The binder covers a face of β-strands, along with their neighbouring loops, on a cold-shock domain (CSD) protein from Weissella. Exposed aromatic rings lie on this face, bordered by polar and charged side chains, and the binder meets them mainly with its first two helices. All structures and binding outcomes here are computed; none is measured.

Target sequence: MEKLEGTVKIWNADQGFGFIELPDAQDVFVHYSGIVTPHVGDLVVGQPVTFVMVQGARGWQAAGVEPKEDGYHG

Starting binder: EDLLEDHGVRAADLLNKARINGVSREKREKILSELTKLANNFFGRLKEEEEMKKLPYDEKRKILLEEMAKVAKLVEELIEEEKAKQ

Here is the predicted structure of the unmutated complex.
């Protein structure tokens, strides 16, 4: 599955969910459990991320979410 | 858990439906605000209210989806407004 890029649009820390906006303005749901563990605390509005789309029980959502690694830094 | 997915996936669908049908980014941000308020209220009640906690899953889901239907109606109204401009 090819990784996608987006930006955190909303992060509701109290409920553990949010939305990622893709460059074409599509919104994708992300649950807390879809964030790679070391980075769970890193998501704030405006954070660039990489992720994959998976089909969960209720439909498509983001998984493997982690801060976008700067290409040269990483 | 399943209820968060029900909200989140449906919310994303509503926002994308509005986008595809020409609803402005400003209005889509208002839709998102309404969806966020809905989630905070519903899931907050699940945490605070013993009567909510005791409800069967199907009843909790029904309450959530009824609230989301109100936002869906707002989305349809905004789409119709965009059509009227054309």

The first candidate carries G8→M in helix 1, where glycine only grazes target F19 and F29. Its predicted grip on the target loosens. No reliable bound arrangement emerges, perhaps because a long side chain has no room against those rings.

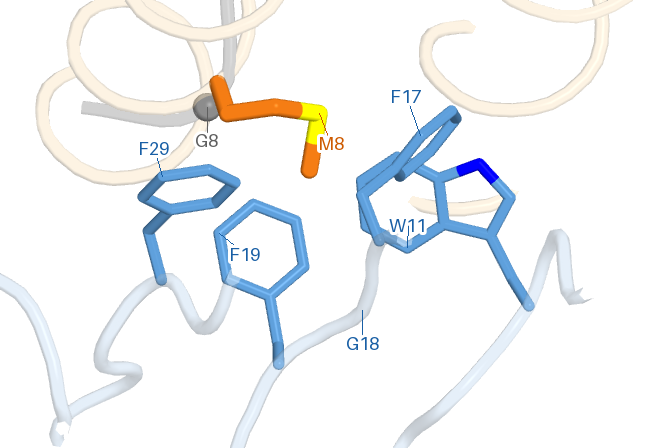
G8→M near target F17, F19 and F29, with the old side chain gray, the new one orange and target residues blue. Only one of the repeated predictions is pictured each time, with dashes for its possible hydrogen bonds; some don't hold up in repeat predictions, and the text doesn't count them.

Again from the start, G8→Y places an aromatic ring at the same spot beside target F19 and F29. Carrying it, the binder is expected to attach far less firmly. Its placement is uncertain, but a rigid ring plausibly holds the helix off the strands.

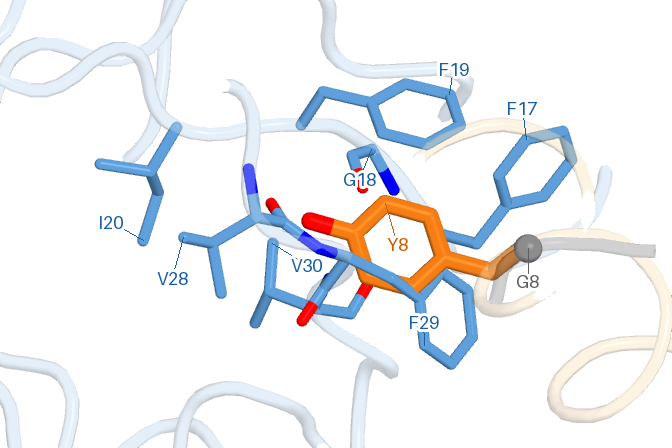
G8→Y, laid onto the earlier design's pose, near target F17, F19 and F29.

T36→M changes a helix 2 threonine that just brushes target I10. The predicted interface is better than that of the running best, and M36 is carried forward. Methionine rests against target I10 and F17, so its longer, nonpolar chain probably fills space that threonine leaves open.

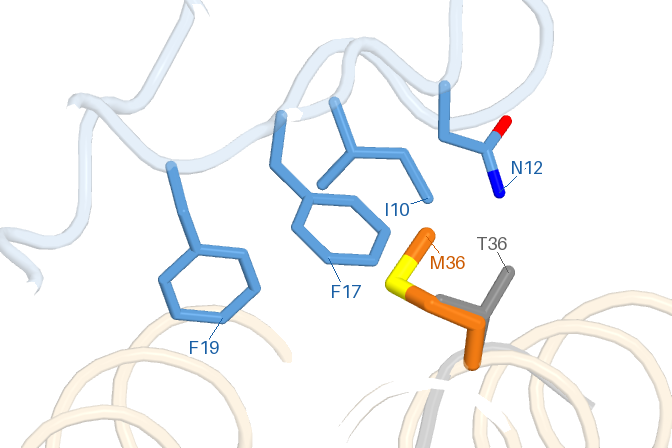
T36→M among target I10, N12, F17 and F19.

With M36 in place, G8→L puts a branched side chain where glycine skims target F19 and F29. The modelled grip loosens sharply, with no dependable pose. Methionine, tyrosine and leucine all lose here despite different shapes, which suggests that bulk itself is the problem.

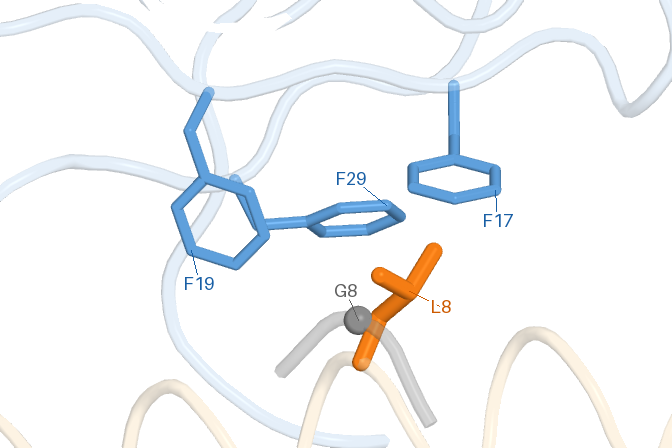
G8→L facing target F17, F19 and F29.

R19→G removes a helix 1 arginine that lies along target A25 and Q26. The binder is predicted to attach much less firmly and cannot be placed with confidence. Losing that contact may matter, and glycine's flexibility may also destabilize the helix.

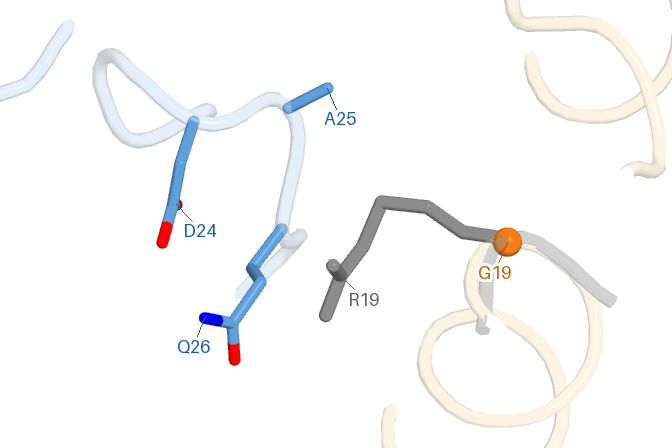
R19→G beside target D24, A25 and Q26.

The next candidate pairs D6→P with F43→M. Binder D6 forms a salt bridge with target R58, while binder F43 leans on target Q15. The computed interface is far worse than that of the running best. Both new residues still touch their partners, but the salt bridge goes. Along helix 1, L4 shifts from target H31 to Q15, and H7 and N16 lose their packing against target F17 and Q26. Proline may distort the helix, though neither substitution is tested alone.

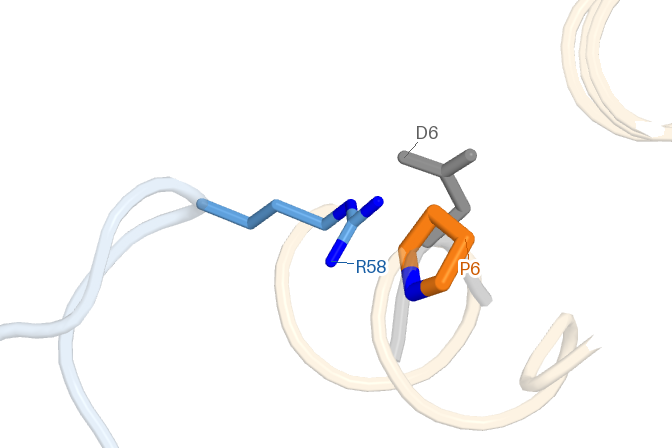
D6→P next to target R58.

E29→D and K47→D both alter helix 2, where E29 pairs with the charge of target K9 and K47 hydrogen-bonds to the backbone of target D14. The predicted grip is about unchanged, and neither is kept. D29 preserves the salt bridge, while D47 only just reaches target Q15, suggesting that the backbone bond adds little.

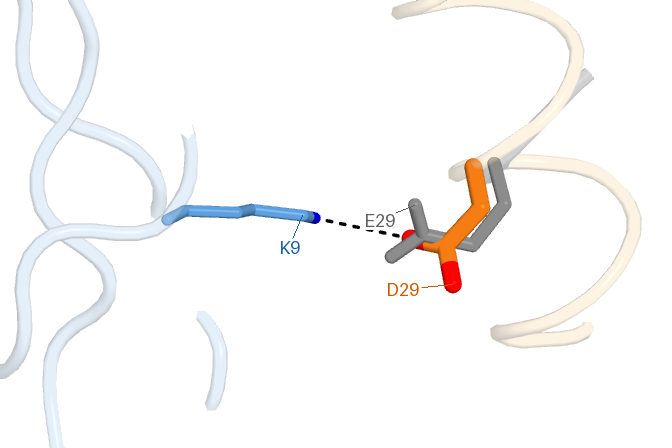
E29→D opposite target K9.

A39→G strips the methyl group with which this helix 2 position meets target F17. The binder is expected to attach less firmly. Glycine makes no lasting contact, so the likely cost is a small piece of hydrophobic packing, perhaps with some helix stability.

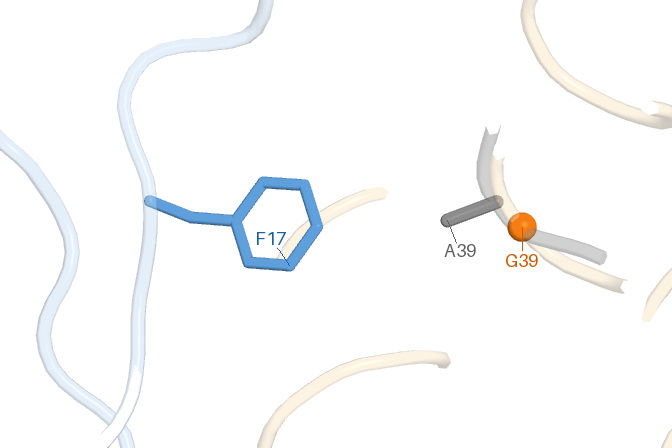
A39→G beside target F17.

V9→Y comes with R25→N. Binder V9 nestles against target F29, R58 and G59, and binder R25 forms a salt bridge with target E21. The predicted interface falls far below the running best. Tyrosine leaves target F29 and reaches W60 and Q61, hydrogen-bonding to the latter, while asparagine holds no steady contact. Binder E5 gains a salt bridge to target R58, and binder N16 slips off target Q26. The added contacts apparently fail to replace those lost, though either substitution could be responsible.

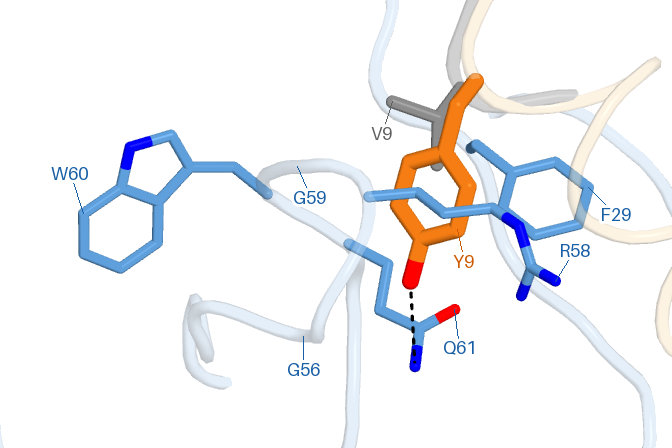
V9→Y among target F29, R58, G59, W60 and Q61.

L4→F and F43→Y enlarge two binder residues: L4, which touches target F17 and H31, and F43, which touches target Q15. The modelled grip loosens. F4 keeps target F17 but trades H31 for Q15, Y43 retains its partner, and binder K47 loses its backbone bond. A flat ring may fit position 4 poorly, but the two effects cannot be separated.

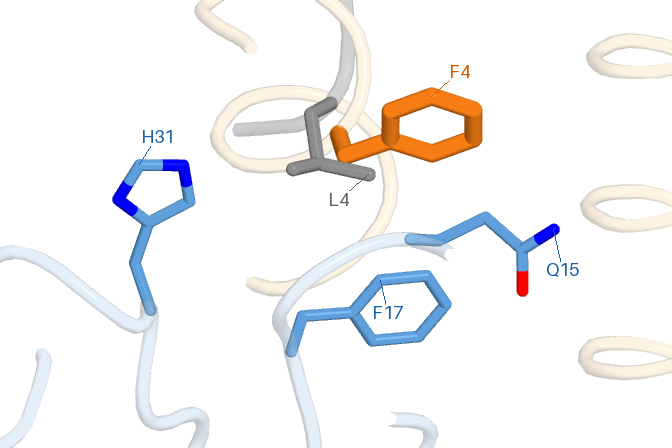
L4→F near target Q15, F17 and H31.

A11→L enlarges a helix 1 alanine seated on target F19. Carrying it, the binder is predicted to attach less firmly. Leucine still meets that ring, but binder H7 leaves target F17, and the salt bridges from binder D6 and E29 disappear. The extra bulk probably nudges the binder out of its seat.

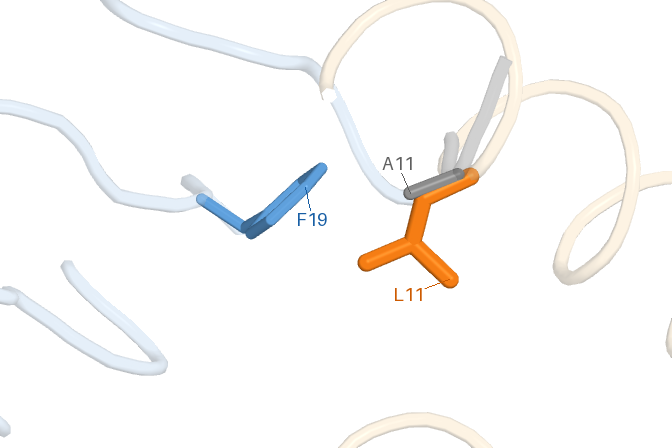
A11→L against target F19.

E34→A replaces a helix 2 glutamate that has no regular partner on the target. The computed interface is about equal to that of the running best, which stands. Binder L4 picks up target Q15, but alanine itself stays out of contact, consistent with a position outside the interface.

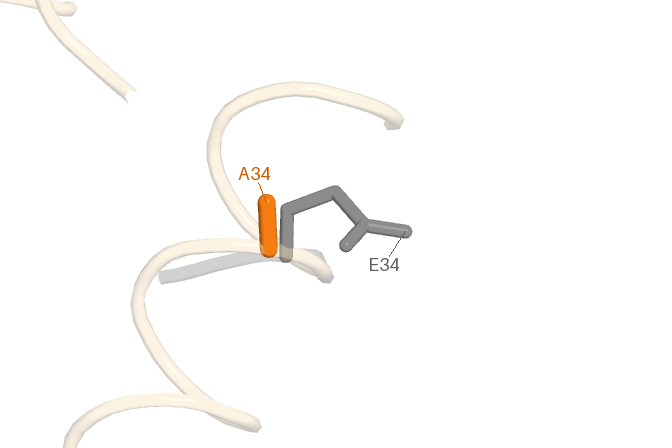
E34→A, with no target residue near enough to draw.

D6→E and H7→F change neighbours in helix 1, the first salt-bridged to target R58 and the second resting on target F17. The predicted grip neither tightens nor loosens appreciably, and the pair is not kept. Both residues still touch their partners, though the salt bridges from binder positions 6 and 29 are gone. Those bridges may be dispensable, or contact between the phenyl rings may offset their loss.

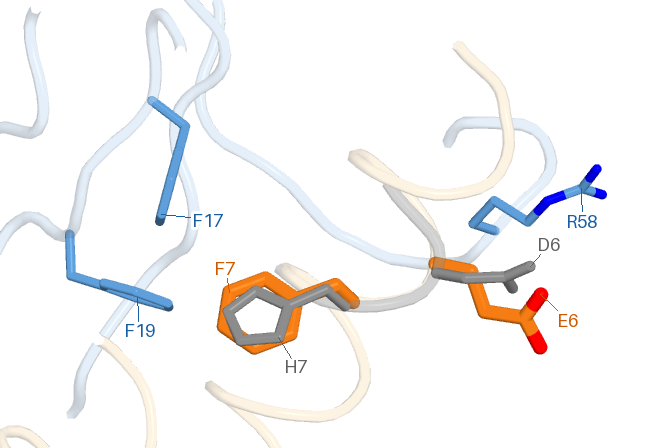
D6→E and H7→F with target F17, F19 and R58.

E5→Q removes a negative charge and N40→D adds one. Binder E5 lies against target F29 and R58, and binder N40 hydrogen-bonds to target N12. The binder is expected to attach about as firmly, so the running best stays. Q5 keeps only target F29, while D40 preserves the hydrogen bond. Elsewhere, binder L4 gains target Q15, and binder E29 and K47 lose their polar links. These polar contacts seem to tolerate some rearrangement.

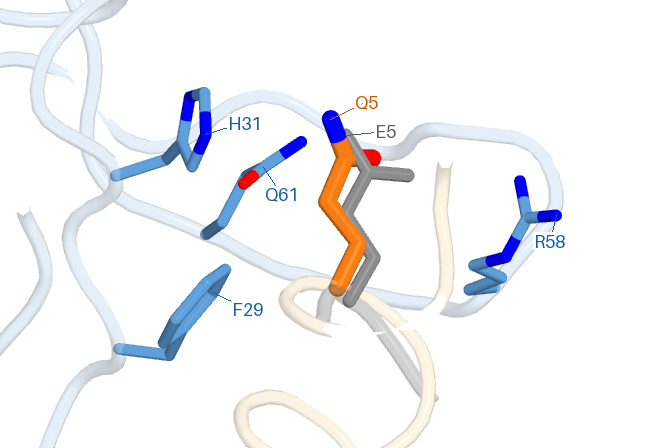
E5→Q among target F29, H31, R58 and Q61.

N16→E is combined with F43→Y. Binder N16 sits against target Q26 and hydrogen-bonds to the backbone of target D27, while binder F43 meets target Q15. The predicted interface is far worse, and no trustworthy pose is found. Glutamate cannot donate a hydrogen bond as asparagine does, and it brings negative charge near target D27. That is a plausible cause, although Y43 also appears in an earlier losing pair and may contribute.

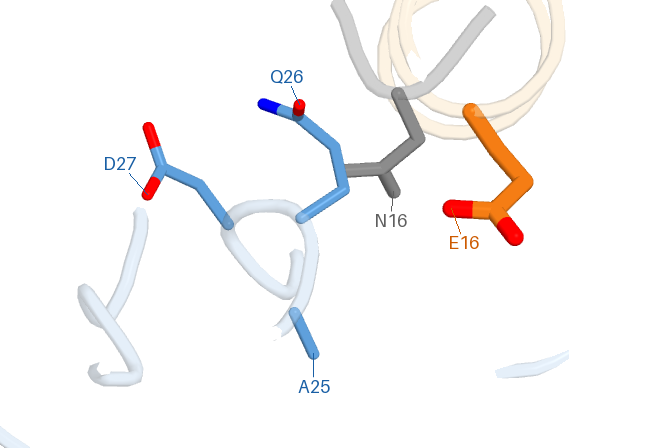
N16→E beside target A25, Q26 and D27.

L4→I reshapes the leucine touching target F17 and H31 without changing its size. The modelled grip tightens, and I4 joins M36 in the running best. Isoleucine keeps both contacts and adds target Q15 and F29, although binder K47 loses its backbone bond. Branching closer to the backbone appears to suit this aromatic cluster.

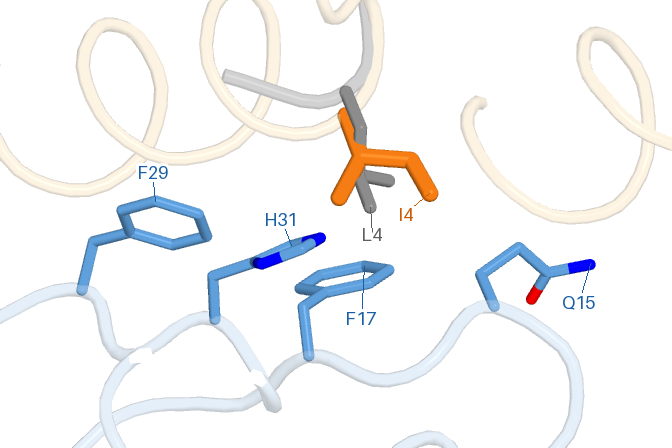
L4→I among target Q15, F17, F29 and H31.

E1→S is paired with Y57→E. Binder E1, in the opening loop, has no stable target contact, and Y57, in helix 4, hydrogen-bonds to target R58. The predicted interface is better than that of the running best, and both substitutions are kept. Neither new residue steadily touches the target, so the contacts do not explain the gain.

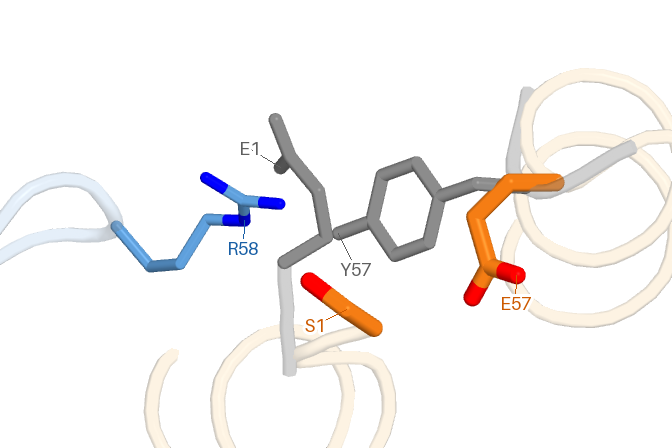
E1→S and Y57→E with target R58.

The best design overall carries E1→S, L4→I, T36→M and Y57→E. Its predicted binding ranks far above that of the start, and its interface is modelled with confidence.

Final binder: SDLIEDHGVRAADLLNKARINGVSREKREKILSELMKLANNFFGRLKEEEEMKKLPEDEKRKILLEEMAKVAKLVEELIEEEKAKQ

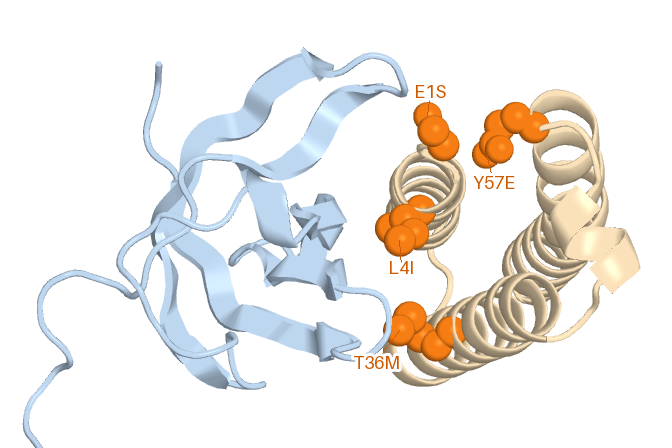
The final complex, with the target pale blue, the binder pale orange and side chains that differ from the start as orange spheres.

The predictions favor a binder that fits closely over target F17, F19 and F29 with nonpolar side chains of the appropriate size. That means isoleucine at binder position 4, methionine at 36 reaching target I10 and F17, glycine at 8, and alanine at 11 and 39. Binder V9 and L32 complete this packing in the model.

Around the rings, the favored design keeps binder N16 and R19 along target A25 to D27, binder R25 paired with target E21, and binder F43 on target Q15, though of these only R19 is tested alone. Conservative changes at binder positions 5, 6, 29 and 40 appear tolerated in the pairs tried. The predictions argue against bulk at 8 or 11 and glycine at 19 or 39. With less certainty, since each comes with a second substitution, they also disfavor proline at 6, aromatic rings at 4 or 9, and a negative charge at 16.